# Side-chain changes in a minibinder against phosphoglycerate mutase

The site on this Spirochaetales 2,3-diphosphoglycerate-dependent phosphoglycerate mutase posed a mixed chemical problem. A binder had to cover aromatic and aliphatic side chains, satisfy exposed loop backbone, and accommodate acidic and basic residues lying close together. All structures and outcomes described here were model predictions, with no experimental test.

Target sequence: MKVYVLRHGETCMNSLNQVCGISNVALSEKGKSEAFAAAEKLKQKLDGTKIDAVYVSPLLRAQETAQAVQTILSKNGLCPSAFVTDGRLTEQDYGDFEGKNRLDKAFEESKRQFADKSHKQETLLAVAYRVYDFLEDLKRNKDQNNVVLVVTHGAVCRMIHSYFNSMTNEEFGAWRAVNCQLDEYEL

Starting binder, 87 residues: MKKFKNLEEIFEYYKDDLDKLFEAFDEYISENYEEIKSSEFFDYLFYLHLKFIKMVPRLKRNPKAYSDEEVKKFLRNLNKKFFGEDR

Predicted starting complex, target first:
């Protein structure tokens, strides 16, 4: 099974260097343009291959990014008519970090602190549990689905990457997906 | 709240409810996090955490994916690397 993973387009919180976890903000105008551009790149990469299933985070910025993908791909019948919303794909709840400067030293350090709850955040262990639970469900459906798209967020993209690749703590903490980054994996 | 000595005890207590097992592990690791993050094996221990987190969803879907002894052996090794022989 081929798994495509797309991080949502830019939001106003991203452009302001604000930590954006469960805060339910929309795409910026730049984010909307990025989402359509990413959908065109995905269409070219598919080369006429149909996506069998699309799974989307419930958060607005991911839903809007997925809508741009649906608009572009549906013109050629390259995606299903209905996308599946899955709560396990929601961004990390950053607790007290929400809305703060993402360049804050404590926030940057938290990306390597796997079980820390000192800022009332969801632990990286808890993010890994729900993301890996989602990937194990995808794996059980591999005989029915050849190509899957997942539309999600930075911490979830990083956690998906850790499912497929061995990483040190430093590698995990440094790994980043830019807005509308498209990654692919074999499941 | 039940206090546990180590990860193997948590597994023995909650192995029939894997969501509660995960919650108990997450809480135990979080409560003892300062000991773990100062370990000379911290980078390797992070990788071991992700391996364990993958085992729990697999057991949820297939109780035969790992034997109890395979899980306990892994947890004894993980506990030893985090906290040493006496825990």
């Amino acid at each position: 099974m081929k798994v495509y993973v797309l991080r949502h387009g830019e939001t106003c919180m991203n452009s302001l260097n604000q930590v954006c976890g469960i805060s339910n903000v929309a795409l910026s105008e730049k984010g909307k343009s990025e989402a359509f551009a990413a959908a065109e790149k995905l269409k070219q990469k598919l080369d006429g291959t149909k996506i069998d299933a699309v799974y989307v985070s419930p958060l607005l910025r991911a839903q809007e990014t997925a809508q741009a993908v649906q608009t572009i791909l549906s013109k050629n019948g390259l995606c299903p008519s209905a996308f599946v919303t899955d709560g396990r794909l929601t961004e990390q709840d950053y607790g007290d970090f929400e809305g703060k400067n993402r360049l804050d030293k404590a926030f940057e350090e938290s990306k390597r602190q796997f079980a820390d709850k000192s800022h009332k955040q969801e632990t990286l262990l808890a993010v890994a549990y729900r993301v890996y639970d989602f990937l194990e469900d995808l794996k059980r459906n591999k005989d029915q689905n050849n190509v899957v798209l997942v539309v999600t967020h930075g911490a979830v993209c990083r956690m998906i990457h850790s499912y497929f690749n061995s990483m040190t703590n430093e590698e995990f903490g440094a790994w980043r997906a830019v807005n509308c980054q498209l990654d692919e994996y074999e499941l | 709240m039940k206090k546990f000595k180590n990860l193997e005890e948590i597994f023995e207590y909650y192995k029939d409810d894997l969501d509660k097992l995960f919650e108990a592990f997450d809480e135990y690791i979080s409560e003892n996090y300062e000991e773990i993050k100062s370990s000379e094996f911290f980078d390797y221990l992070f990788y071991l955490h992700l391996k364990f987190i993958k085992m729990v969803p697999r057991l949820k879907r297939n109780p035969k994916a790992y034997s109890d002894e395979e899980v306990k052996k892994f947890l004894r090794n993980l506990n030893k690397k985090f906290f040493g022989e006496d825990r």

Each trial altered the working design, meaning the best binder up to that point, and was compared with it.

## K54E

K54E was predicted to loosen the binder's hold on the target. In binder helix 3, K54 had rested against target Y132 and Y163 and hydrogen-bonded to the Y163 backbone. Glutamate kept only the Y163 packing and sat near target E136, so charge repulsion probably contributed. Binder Y33 also lost its hydrogen bond to the target F114 backbone. K54 was retained.

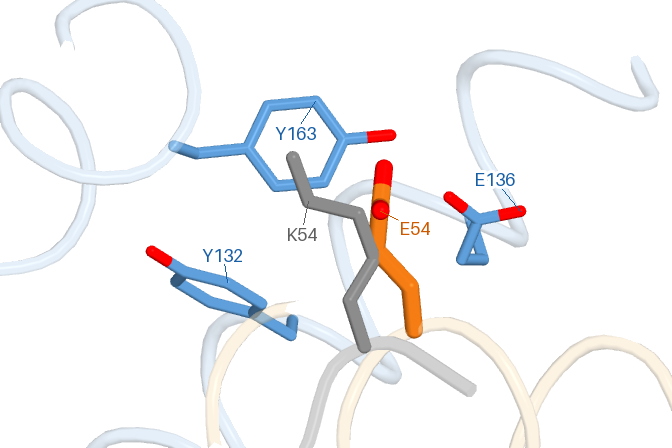
K54E near target Y132, E136 and Y163, with the old side chain gray, the new one orange and target residues blue. Dashes in these pictures mark polar contacts in a single prediction; the discussion ignores those that don't recur across predictions.

## F22R/I29V

The F22R/I29V form performed far worse than the working design in the model, which could not place it reliably. From binder helix 2, F22 had covered target L125, A126 and Y129, while I29 touched A115 and L125. Adding charge and trimming a side chain may both have weakened this nonpolar contact. Neither change was kept.

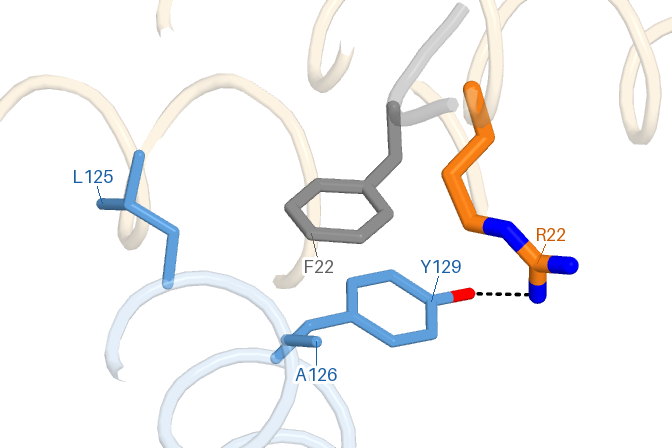
F22R beside target L125, A126 and Y129.

## D26E/D43G

D26E/D43G was a large predicted gain for binding. In helix 2, E26 preserved the hydrogen bond to target T123 but gave up aspartate's salt bridge to K117. Binder loop residue D43 had only grazed target T168 and N169, whereas G43 formed a backbone-to-backbone hydrogen bond with N169. Binder F46 also gained packing against target L125 and M159, and binder Y33 a hydrogen bond to Q113.

Removing a side chain may have let the loop settle closer, although neither change was tested alone. The pair entered the working design.

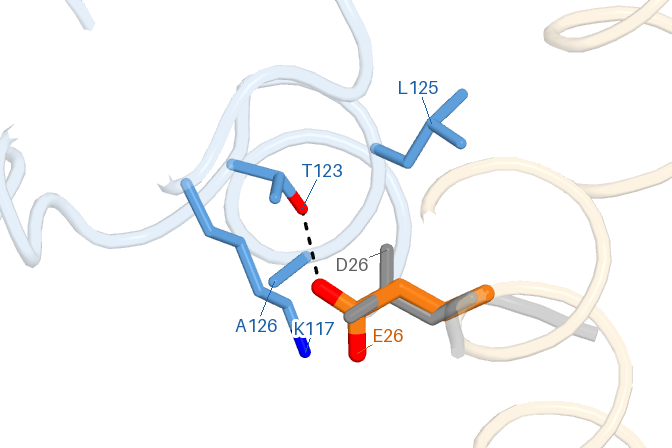
D26E with target K117, T123, L125 and A126.

## G43A/Y44K

Predicted binding by the G43A/Y44K variant trailed far behind the working design, and no dependable complex emerged. In the binder loop, G43 had bonded to the target N169 backbone and Y44 had leaned on T168. Alanine may have restricted the loop, or lysine may have replaced the ring poorly. Both changes were dropped.

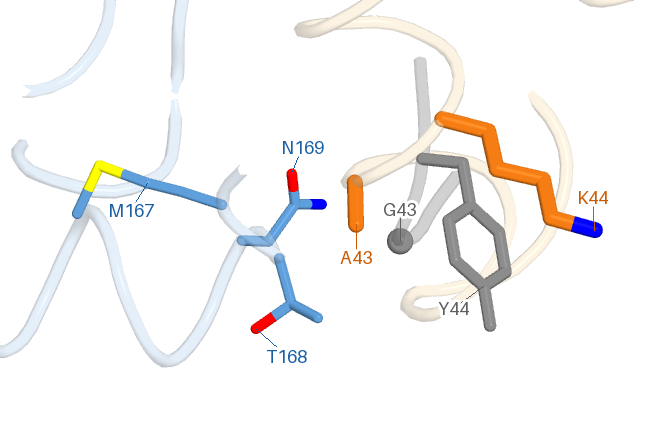
G43A/Y44K alongside target M167, T168 and N169.

## Y47F/R58E

Y47F/R58E sharply worsened predicted affinity and left the binding geometry uncertain. In helix 3, phenylalanine lacked the hydroxyl available for Y47's hydrogen bond to target S166. R58 had formed a salt bridge with target E136, despite lying near K139, and reversing its charge plausibly turned that attraction into repulsion. The working design stood.

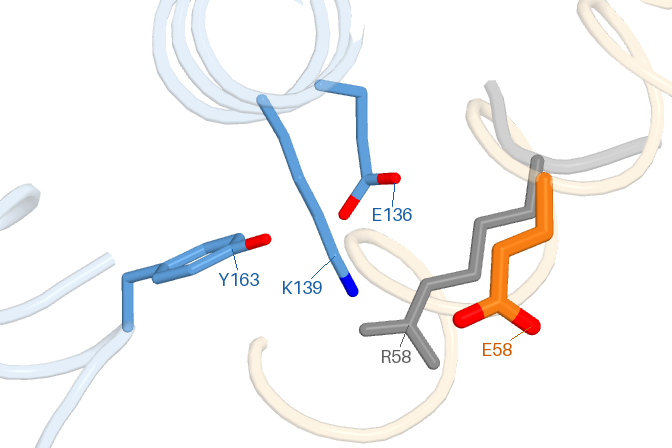
R58E laid onto the earlier design's pose, near target E136, K139 and Y163.

## F46M/Y47R

With F46M/Y47R, the binder was expected to hold the target much less firmly. F46, in helix 3, had nestled among target F114, L124, L125, M159 and F172, but methionine reached only F114. R47 lay against target M167 and lost the S166 hydrogen bond. Poorer filling of the hydrophobic pocket was a likely contributor, and the pair was discarded.

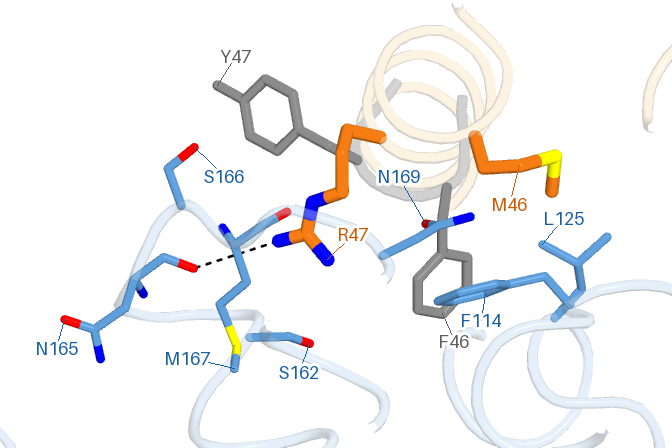
F46M/Y47R among target residues including F114, L125, S166 and M167.

## K54L/R61Q

K54L/R61Q left the modelled hold far looser, with no trustworthy placement. Leucine could not reproduce K54's side-chain hydrogen bonding to the target Y163 backbone. Farther along helix 3, R61 had formed salt bridges with target D133 and D137, which neutral glutamine could not supply. Both basic residues stayed.

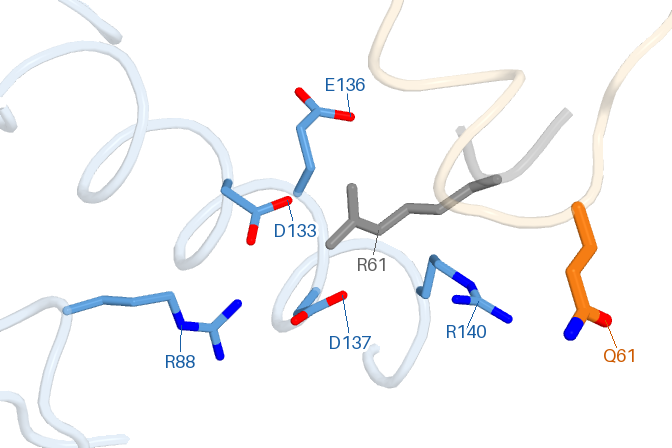
R61Q facing target R88, D133, E136, D137 and R140.

## F42Y

The F42Y form performed better than the working design in the prediction. This binder loop residue still packed against target F114 and kept its backbone hydrogen bond to N169. It added hydrogen bonds to the target R112 backbone and to N169, although binder Y33 lost its bond to Q113. The hydroxyl apparently found polar partners without sacrificing ring packing. F42Y was carried forward.

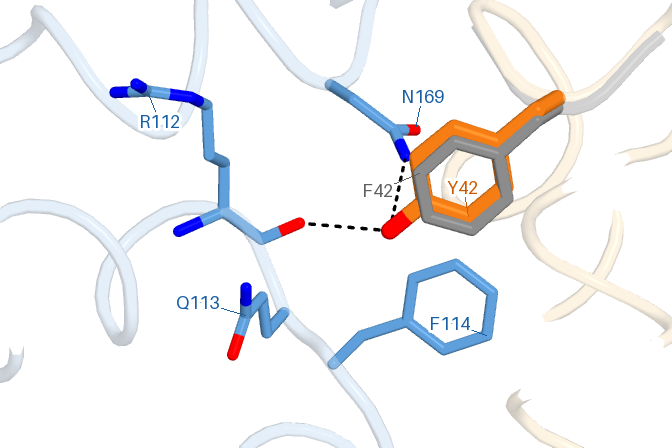
F42Y next to target R112, Q113, F114 and N169.

## F22H/R61Y

F22H/R61Y was a large computed loss for binding, and the model settled on no clear arrangement. Histidine offered a smaller, more polar ring to target L125, A126 and Y129, while tyrosine removed the charge that paired with D133 and D137. Either could have explained the result, and neither was adopted.

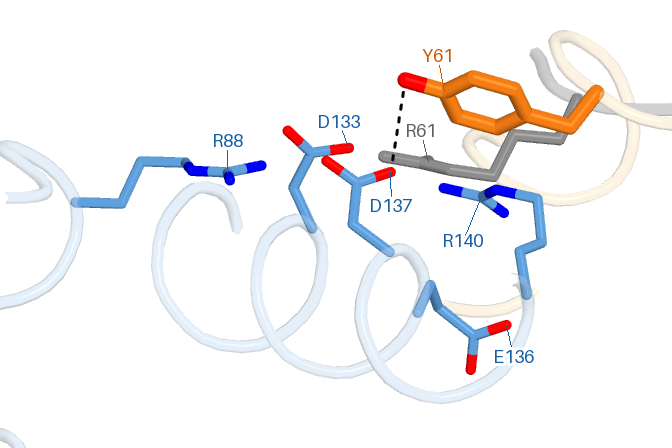
R61Y with target R88, D133, E136, D137 and R140.

## E26K/G43R

Modelled binding by the E26K/G43R variant fell far short of the working design, without a credible docked structure. Binder E26 had touched target K117 and hydrogen-bonded to T123, so lysine risked repulsion from K117. Arginine put a bulky side chain where G43 had closely approached target N169. The pair was set aside.

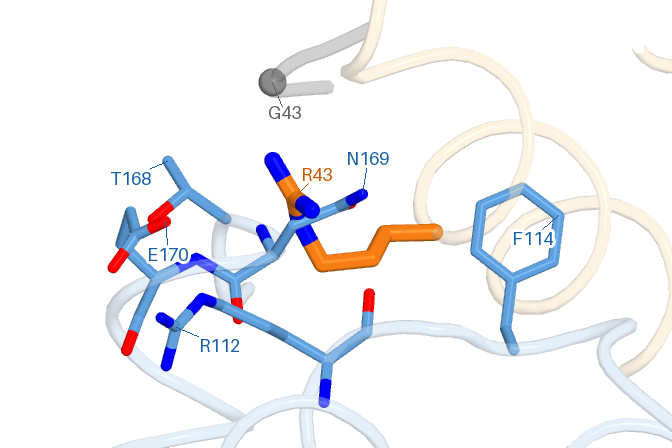
G43R superimposed on the earlier design's pose, near target R112, F114, T168, N169 and E170.

## Y42R/K60D

Y42R/K60D greatly worsened expected affinity, and the binder's position was unresolved. Y42R removed the ring lying on target F114 and introduced positive charge near R112. In helix 3, K60D replaced a salt-bridge partner of target D133 with a like charge. Both were plausible liabilities, and neither was retained.

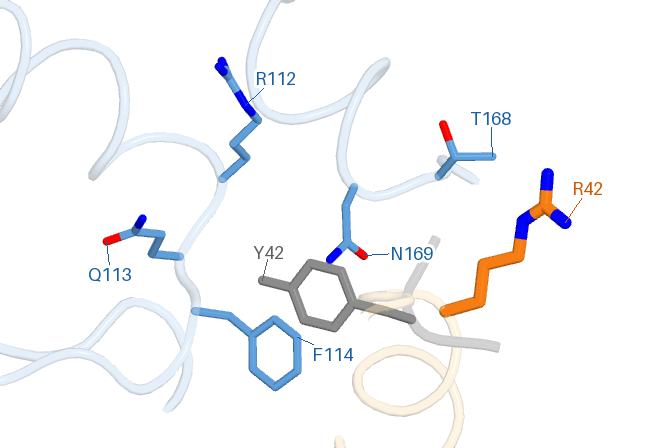
Y42R overlaid on the earlier design's pose, with target R112, Q113, F114, T168 and N169.

## S30V/Y47Q

With S30V/Y47Q, the binder was predicted to hold the target more firmly. In helix 2, valine traded serine's hydrogen bond to the target A115 backbone for packing against A115, while still touching K117. Y47 by then merely rested on target S166. Q47 hydrogen-bonded to S166 and the T168 backbone and packed against M167.

An amide, which both donates and accepts hydrogen bonds, seemed well suited to this loop, though its contribution could not be separated from valine's. Both changes joined the working design.

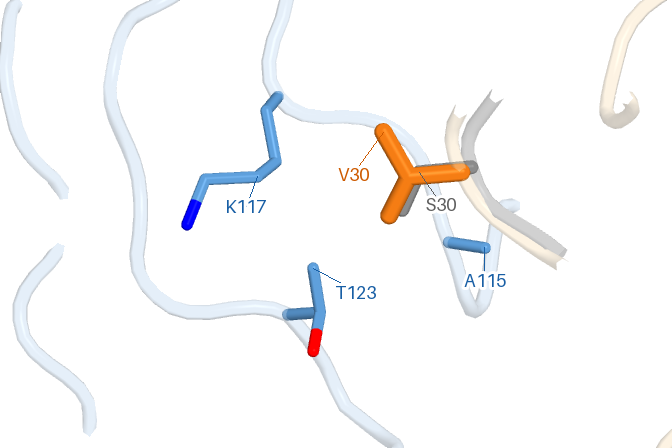
S30V beside target A115, K117 and T123.

## L18P/E23K

L18P/E23K left the predicted hold about as it was. In helix 2, binder residue 18 only brushed target Y129 as either leucine or proline, and residue 23 made no lasting target contact in either form. Binder P57 gained packing against Y129. The peripheral locations probably explained the tolerance, and the working design remained unchanged.

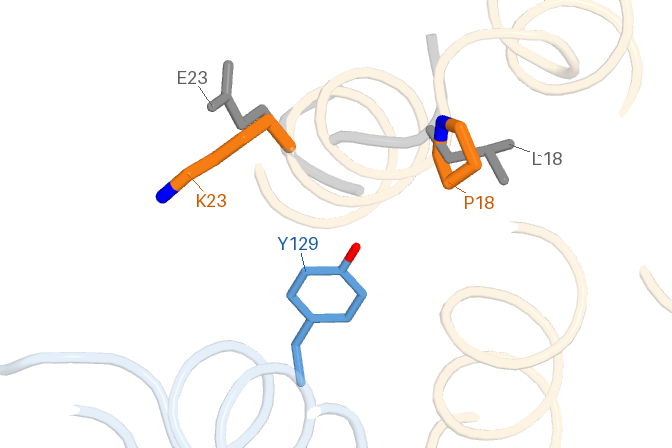
L18P/E23K shown with target Y129.

## I29L/F46Y

The I29L/F46Y form performed much worse in the model. Binder L29 kept target L125 but lost A115. Y46 retained target F114 and F172 and gained a backbone hydrogen bond to N169, but lost L124, L125 and M159. Binder I53 also left L125, and new contacts from binder E26 and Y42 did not compensate. The hydroxyl may have fitted the nonpolar pocket poorly, although I29L could also have contributed. Neither was kept.

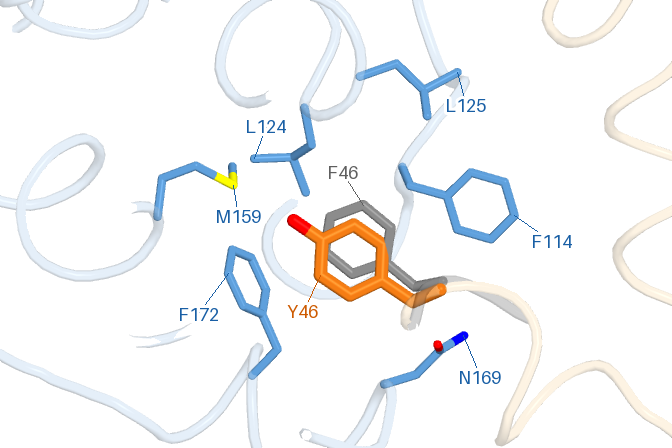
F46Y among target F114, L124, L125, M159, N169 and F172.

## F46Q/R61F

F46Q/R61F was a large predicted loss for binding. Polar Q46 touched only target F114 and N169, abandoning the rest of the pocket. F61 still packed against target D133, E136, D137 and R140, but without salt bridges. Binder Y33 and Y44 also lost packing. Removing like charge near target R88 and R140 apparently did not offset these losses, and the pair was discarded.

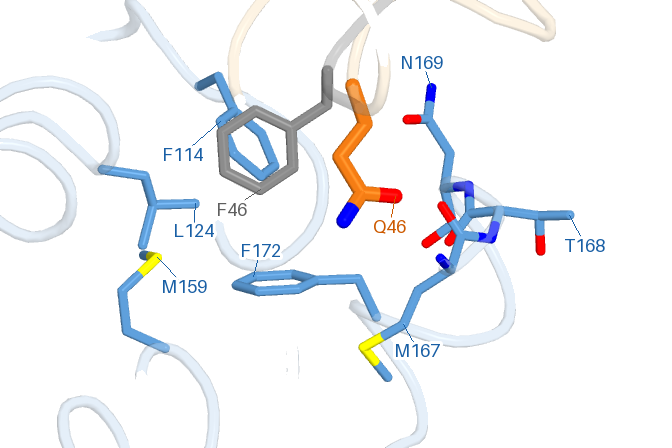
F46Q with target residues including F114, L124, M159, N169 and F172.

## Overall best design

The best design carried D26E/S30V/F42Y/D43G/Y47Q. Its predicted binding was far better than that of the starting binder, and its interface was modelled with confidence.

Final sequence: MKKFKNLEEIFEYYKDDLDKLFEAFEEYIVENYEEIKSSEFYGYLFQLHLKFIKMVPRLKRNPKAYSDEEVKKFLRNLNKKFFGEDR

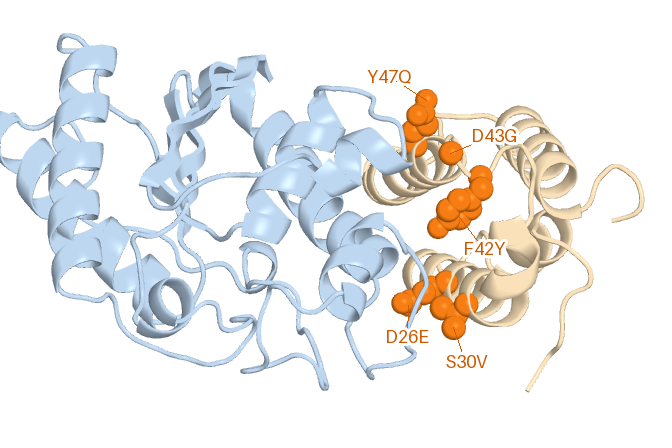
The whole final complex, with the target pale blue, the binder pale orange and side chains differing from the start as orange spheres.

## What the predictions favored

The predictions favored a nonpolar center, with binder F46 in the pocket around target F114, L125 and M159, and binder F22, I29 and I53 around L125 and Y129. Against the target loops, they favored tyrosine at binder position 42, glycine at 43 and glutamine at 47 for hydrogen bonding, accompanied by E26 at target T123 and V30 at A115. Binder K54, R58, K60 and R61 supplied positive charge along target D133, E136 and D137.

Changes to avoid included polar or flexible replacements for F46, polar replacements for F22, side chains at 43, and loss or reversal of the helix 3 positive charges. Most of this evidence came from paired changes, and only the preferences for Y42 over phenylalanine and K54 over glutamate were isolated.